# Reviewing a minibinder against a PPC domain-containing protein

The starting design is a 71-residue minibinder that lays its third strand alongside a strand of the target, a PPC domain-containing protein from Euryarchaeota.

Target sequence: MIIEESSPGRCLLARLDHGAEIISQITDIARERKIRAAAISAIGALSRADLGFYDQAGRVYLVRAVEEPVEIASCTGNISFLDGQPFVHAHAVLADRSGVTFAGHLVRGSIFAAELFLQELPQQDLHRTPDSQTGLKLWTGEQNSGEKR

Starting design: QSIEAQPQPEEDGERFISLRLHFDVDGEPVPVDLTILPFDGMTEAEIADSMKGVIAATKAYVRREMRRARQ

The two are predicted to dock like this:
């Protein structure tokens, strides 16, 4: 178990751009604002999305394309570092016109309209590395060990 | 059971692989379409190993779902 404690830093509210890709746009915000760690949430609508499911036996993501307009009923996640760059890790619950839901790891989504809340956690960097037990890229408990270059 | 795999064009730096798996359940062919997203830097050998796990998990899932639908 790894616990990182922080006092709260900056809070950002952002209206994201129509037609942009939501994961890329949040990543760009983190880069431009020098956000090193954060909690995020978003609401809105996407014109399409790709959701991932981690196959624990195969240790890869399976991807489901949602090729129709959806509501973002829930989108929550965090920001850390992967390979020295901001990394947005988010999961979403998306609803179609009939209320049927699709949920999973948010790989990407085309923004129709979206609103982001971001709470910065001003602390030492969270660096993700491959984890041999899961095959996932997880942040480690030794912050300085992530600085092996 | 047999597998058809085709790489898809990159989209926003993502490399998707489409799979069509063919299972035999009670004498009936059951095709399952999946799309895999490998991690950046995975080799073809690593992807092949991952596919073995995906196939096994998908087979187990299909068999469970068919039992549930009949209960």
């Amino acid at each position: 178990m790894i616990i990182e404690e922080s006092s709260p830093g900056r809070c950002l509210l952002a209206r994201l751009d129509h037609g942009a890709e939501i994961i890329s746009q949040i990543t760009d915000i983190a880069r431009e604002r020098k956000i090193r760690a954060a909690a995020i949430s978003a609401i809105g609508a996407l014109s399409r999305a790709d959701l991932g499911f981690y196959d624990q036996a195969g240790r890869v993501y399976l991807v489901r394309a949602v090729e129709e307009p959806v509501e973002i009923a829930s989108c929550t996640g965090n920001i850390s570092f992967l390979d020295g760059q901001p990394f947005v890790h988010a999961h979403a619950v998306l609803a179609d016109r009939s209320g049927v839901t699709f949920a999973g790891h948010l790989v990407r989504g085309s923004i129709f309209a979206a609103e982001l809340f971001l709470q910065e956690l001003p602390q030492q960097d969270l660096h993700r590395t491959p984890d041999s037990q899961t095959g996932l890229k997880l942040w480690t408990g030794e912050q300085n060990s992530g600085e092996k270059r | 059971q047999s597998i058809e795999a085709q790489p898809q064009p990159e989209e926003d730096g993502e490399r998707f692989i489409s799979l069509r798996l063919h299972f035999d359940v009670d004498g009936e062919p059951v095709p399952v379409d999946l799309t895999i997203l490998p991690f950046d830097g995975m080799t073809e050998a690593e992807i092949a190993d991952s596919m073995k796990g995906v196939i096994a998990a998908t087979k187990a899932y299909v068999r469970r779902e068919m039992r549930r639908a009949r209960q």

Binder T35 and L37 form backbone hydrogen bonds with target V63 and Y61, while I36 between them rests on target V60. From the binder's helix, S50 hydrogen-bonds to the backbone of target G58, and V54 meets target D55 and L62. In the binder's loops, F39 lies against target Y54 and Y61, and E11 and D12 form salt bridges with target R108.

Every structure and outcome here comes from computation, with nothing measured. Each round applies its swaps to the incumbent, the best design so far.

## 1. L34->F and V54->T

With L34->F and V54->T in place, the target is predicted to be engaged far worse than by the starting design. Binder L34 only grazes target L62, while V54 sits against target D55 and L62. The variant cannot be placed reliably. Added bulk on the strand or a hydroxyl beside L62 could each be responsible.

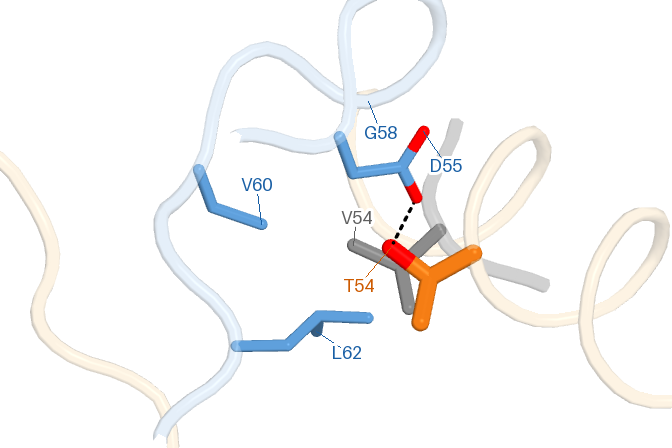
Binder V54->T near target D55, G58, V60 and L62, with the old side chain gray, the new one orange and target residues blue. In every panel, a dashed line is a polar contact in that particular model; the text follows the consensus of the predictions, so the two can differ.

## 2. A57->S

Modelled binding after A57->S moves upward relative to the incumbent. On the binder's helix, alanine makes only glancing contact with target D55 and the target's own A57. Serine hydrogen-bonds to D55, and giving that carboxylate a partner with little added bulk plausibly explains the gain. The swap is carried forward.

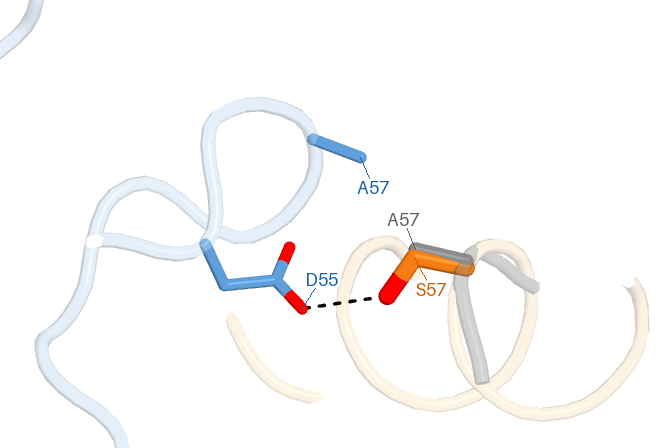
Binder A57->S beside target D55 and A57.

## 3. F16->M and S50->A

The predicted effect of F16->M with S50->A is neutral for binding, so the incumbent stays. Binder M16 keeps the contact with target V63 but loses R108, as do the salt bridges from binder E11 and D12. Binder A50 still meets target V60 but has no hydroxyl for G58. These polar contacts appear dispensable in this combination.

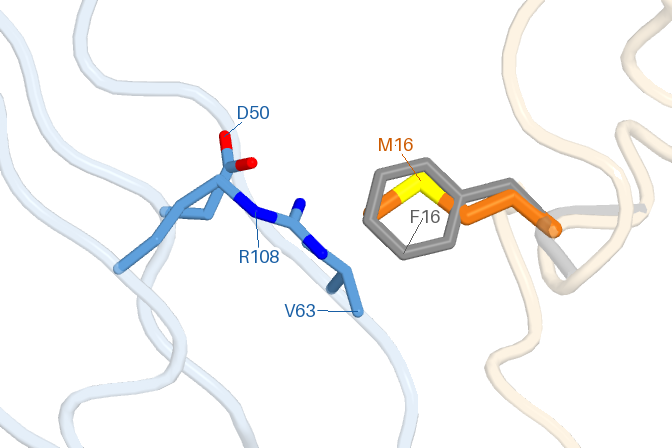
Binder F16->M with target D50, V63 and R108.

## 4. P38->L and S50->Y

With P38->L and S50->Y, the design is expected to engage the target far worse than the incumbent does. No dependable binding arrangement emerges. Binder S50 sits close against target G58 and V60, where tyrosine probably lacks room. Binder P38 merely brushes V60, but replacing it could also loosen its loop.

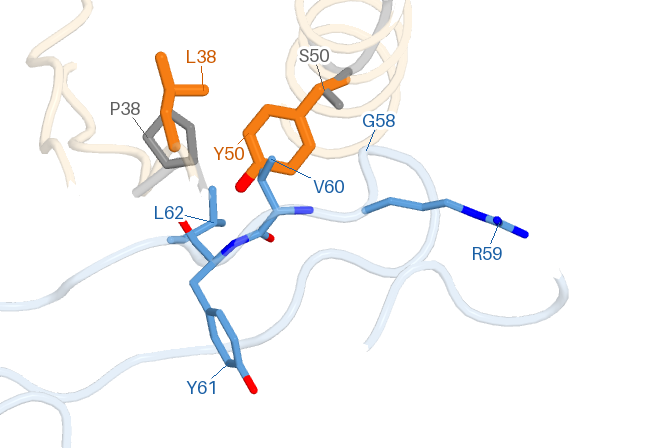
Binder S50->Y and P38->L, laid onto the earlier design's pose, beside target G58 through L62.

## 5. E11->V and D40->P

Computed binding after E11->V and D40->P moves neither up nor down, and neither swap is kept. Binder V11 gives up glutamate's salt bridge and backbone hydrogen bond to target R108, and binder P40 loses a faint contact with target K137. Binder D12 still pairs with R108, which may cushion the change.

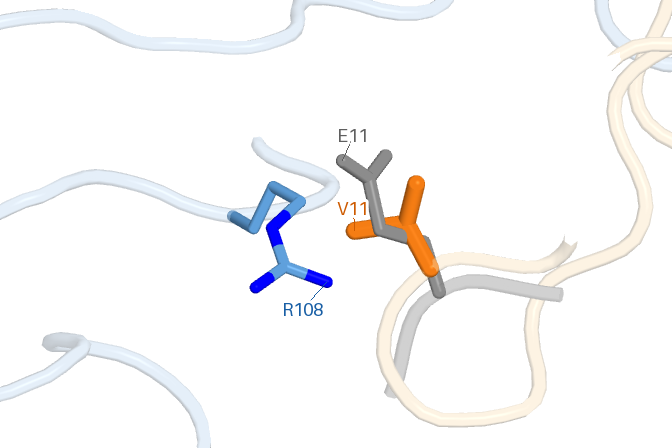
Binder E11->V beside target R108.

## 6. F39->Q

F39->Q is neutral for predicted binding and is not retained. The binder's ring lies against target Y54, Y61 and L136, whereas glutamine hydrogen-bonds to the backbone of target G135. Binder L37 and S50 also lose their packing against target V63 and V60, respectively. The new bond may offset the lost nonpolar contact.

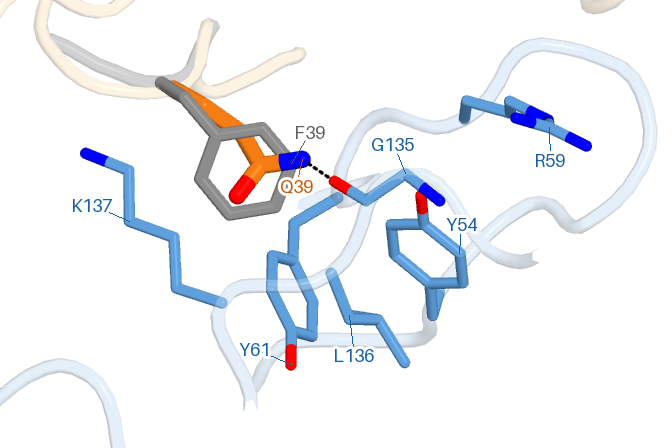
Binder F39->Q among target Y54, Y61, G135 and L136.

## 7. I36->E

With I36->E in place, modelled engagement is far worse than the incumbent's. Binder I36 covers target V60 in the middle of the paired strand, and the glutamate variant has no trustworthy placement. A likely reason is the cost of burying a charge against a nonpolar side chain.

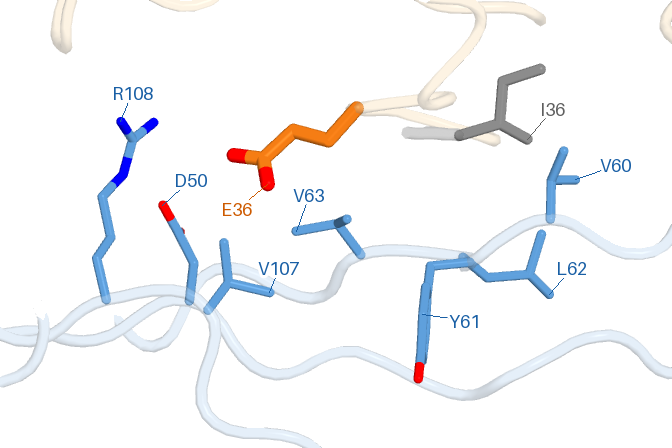
Binder I36->E, superimposed on the earlier design's pose, near target V60, Y61, L62 and V63.

## 8. F16->W and G53->I

Per the model, binding after F16->W and G53->I moves downward. Binder W16 contacts target D50 and V63 in place of V63 and R108, and binder I53 presses on the target's A57 and G58 loop, which glycine only skims. Binder E14 gains a salt bridge to target R108, but E11 loses its backbone bond there and L37 leaves target V107. Either larger side chain may be nudging the binder out of position.

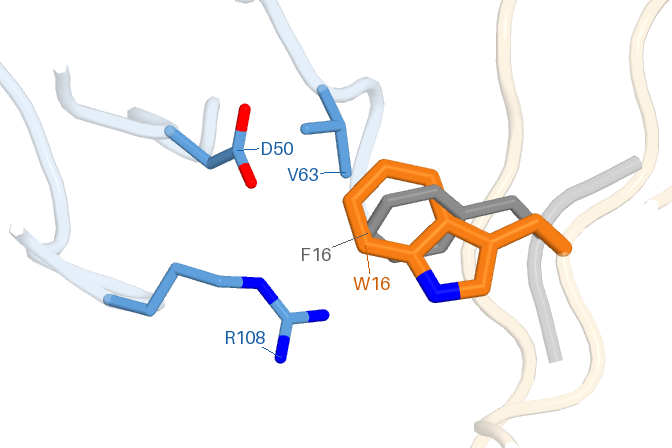
Binder F16->W with target D50, V63 and R108.

## 9. V54->M and S57->R

The computed effect of V54->M with S57->R is strongly unfavorable for binding. In the incumbent, V54 fits against target D55 and L62, and S57 hydrogen-bonds to D55. The variant's position on the target is uncertain. Arginine could in principle pair with aspartate, but these longer side chains may not fit where the helix comes so close.

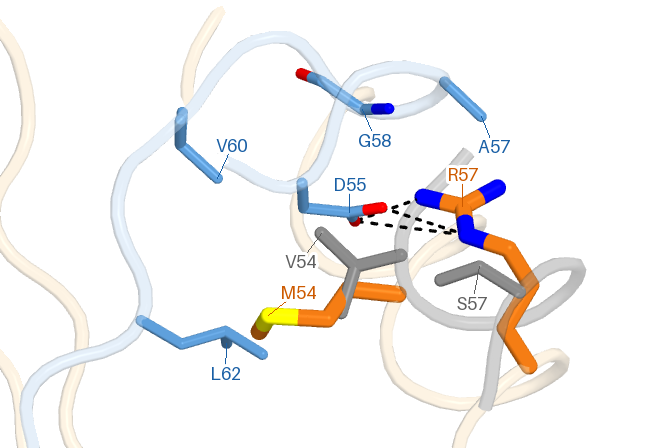
Binder V54->M and S57->R near target D55, A57, G58, V60 and L62.

## 10. E11->Y and I36->F

Carrying E11->Y and I36->F, the binder is predicted to hold the target far less well than the incumbent. Binder Y11 drops the links to target R108, while F36 reaches target L62 as well as V60. Binder F16 loses R108, and L37 loses target V63 and V107. Since E11 is replaced without penalty in round 5, crowding by F36 is the likelier cause, though it is not isolated.

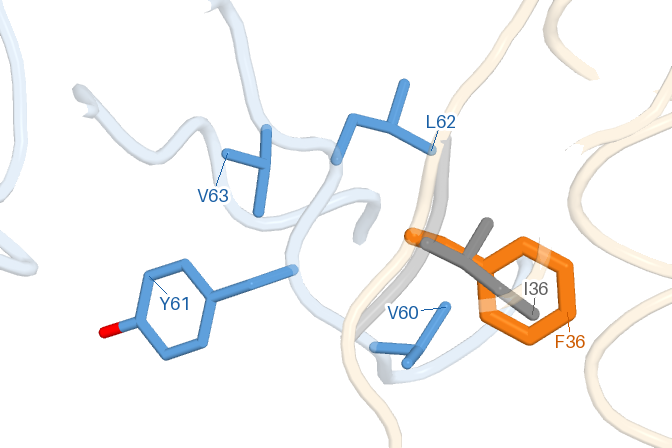
Binder I36->F against target V60, Y61, L62 and V63.

## 11. F39->M and S50->A

Predicted binding falls below the incumbent's after F39->M and S50->A. Binder M39 keeps target Y61 but loses Y54 and L136. Binder A50 lacks the bond to target G58 and hardly reaches V60. Binder E11's backbone bond to target R108 and L37's contact with target V63 also go. Weakening both sites at once may be more than the interface can absorb.

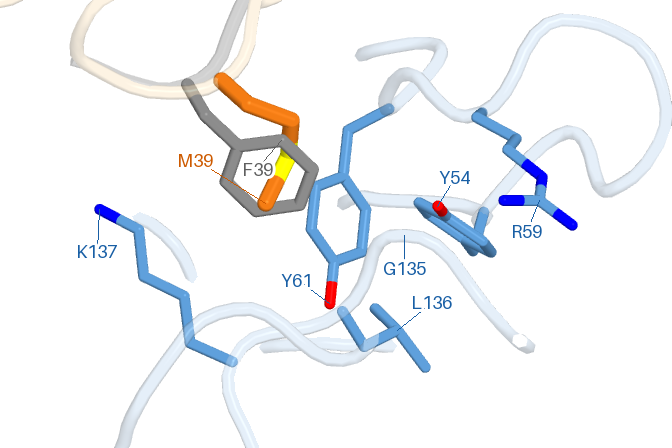
Binder F39->M among target Y54, Y61 and L136.

## 12. F39->M

On its own, F39->M is neutral for modelled binding, and the incumbent stands. Methionine contacts target Y61 and L136, and binder D40 gains a backbone bond to target K137, although some contacts with target R108 and V63 lapse. The comparison with round 11 points to S50->A as the cost there. That cost seems to depend on context, since round 3 tolerates the same swap.

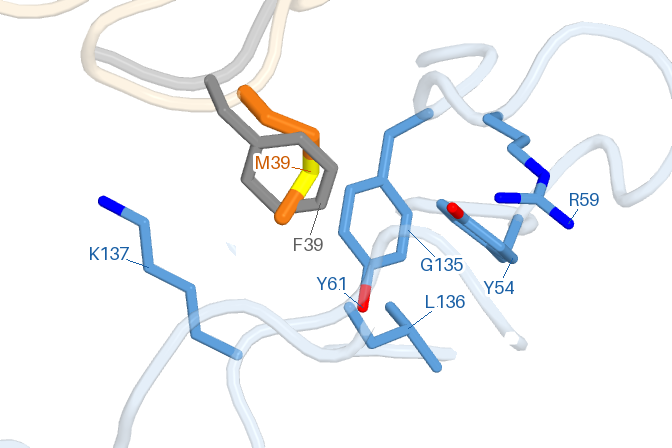
Binder F39->M with target Y54, Y61, L136 and K137.

## 13. S50->T

With S50->T in place, the target is expected to be bound far worse than by the incumbent. Threonine rests against target G58 and V60 without making serine's hydrogen bond. Binder M42 loses V60 and E11 its backbone bond to target R108, though F16 gains target V107. Alanine also lacks the G58 bond yet its variants fare better, which suggests that threonine's branch is too bulky here.

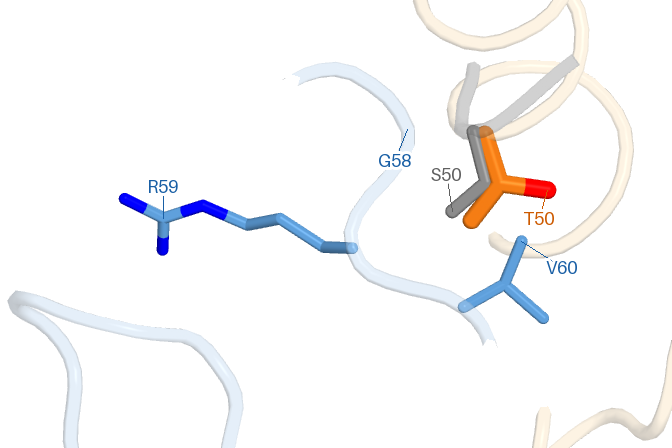
Binder S50->T beside target G58, R59 and V60.

## 14. L37->H and S50->D

Computed binding moves sharply downward after L37->H and S50->D. The variant yields no reliable complex. Histidine puts a polar ring where binder L37 meets target V63 and V107, and aspartate brings a charge to the close approach at target G58 and V60. Either mismatch could account for the drop.

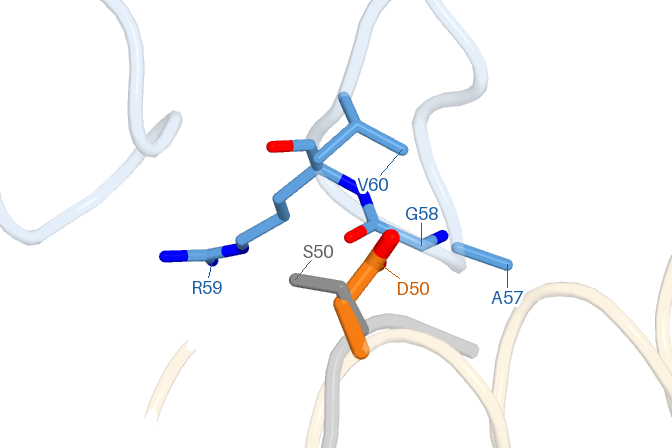
Binder S50->D, overlaid on the earlier design's pose, near target A57 through V60.

## 15. E14->W and I55->A

The predicted effect of E14->W with I55->A is favorable for binding, and both enter the incumbent. Binder E14 scarcely reaches target R108, whereas tryptophan lies against both V107 and R108. That broad contact may outweigh the loss of binder E11's backbone bond and D12's salt bridge to R108, and of L37's contact with target V63. Binder position 55 has no lasting target contact in either form, but could contribute indirectly.

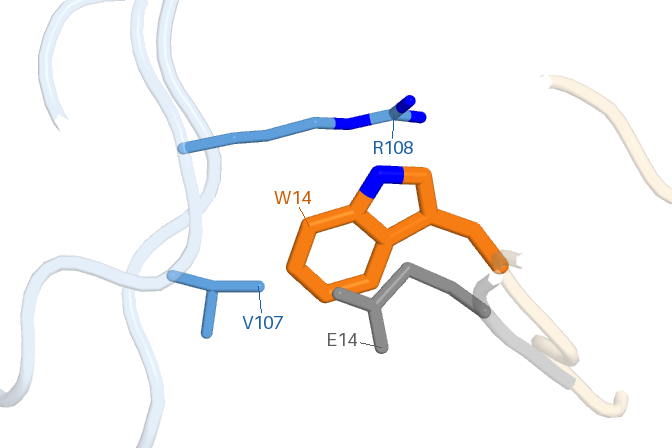
Binder E14->W beside target V107 and R108.

## 16. P38->A and D40->M

With P38->A and D40->M, modelled engagement is worse than the new incumbent's. The light contacts of binder P38 with target V60 and of D40 with target K137 disappear, and binder F39 loses target Y54. The residues flanking F39 may help by shaping the loop that presents its ring.

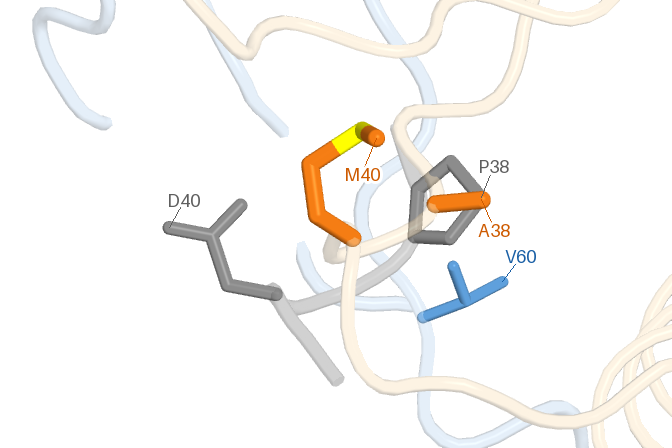
Binder D40->M and P38->A with target V60.

## 17. W14->L and F23->L

Per the model, binding after W14->L and F23->L moves upward, and both swaps are kept. Binder L14 only grazes target V107 and R108, but D12 regains its salt bridge to R108, perhaps because the smaller neighbor leaves room. Binder position 23, on the second strand, makes no persistent target contact before or after. The contacts do not fully explain the gain, and neither swap can take sole credit.

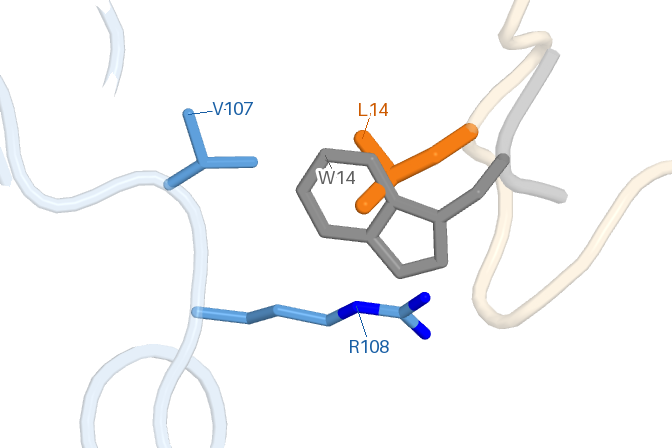
Binder W14->L beside target V107 and R108.

## The best design

The round 17 variant ranks highest, with predicted binding far better than the start's and a confidently modelled interface. Its net swaps are E14->L, F23->L, I55->A and A57->S.

Final design: QSIEAQPQPEEDGLRFISLRLHLDVDGEPVPVDLTILPFDGMTEAEIADSMKGVAASTKAYVRREMRRARQ

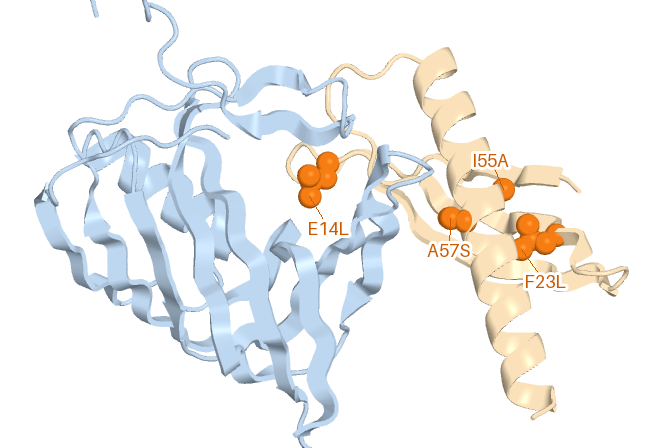
The whole final complex, with the target pale blue, the binder pale orange and side chains that differ from the start as orange spheres.

## What this target wants

The predictions favor a binder strand that pairs with target Y61 and V63 through L37 and T35, with aliphatic I36 and L37 covering target V60 and V107. Variants with a charge or a ring at binder 36, or histidine at 37, fare far worse, though only I36->E is tested alone.

On the binder's helix, they favor compact side chains: serine at 50 for the backbone of target G58, valine at 54 against target D55 and L62, and serine at 57 to bond with D55. Avoid enlarging position 50, even to threonine. Added bulk at 53, 54 and 57 is also suspect, on the evidence of paired swaps.

The binder's loops allow more choice. Position 39 accepts phenylalanine, methionine or glutamine, with P38 best left beside it. Near target R108, the predictions favor a design with acidic D12 and a nonpolar residue at 14, accompanied by L23 and A55, whose separate contributions remain unresolved.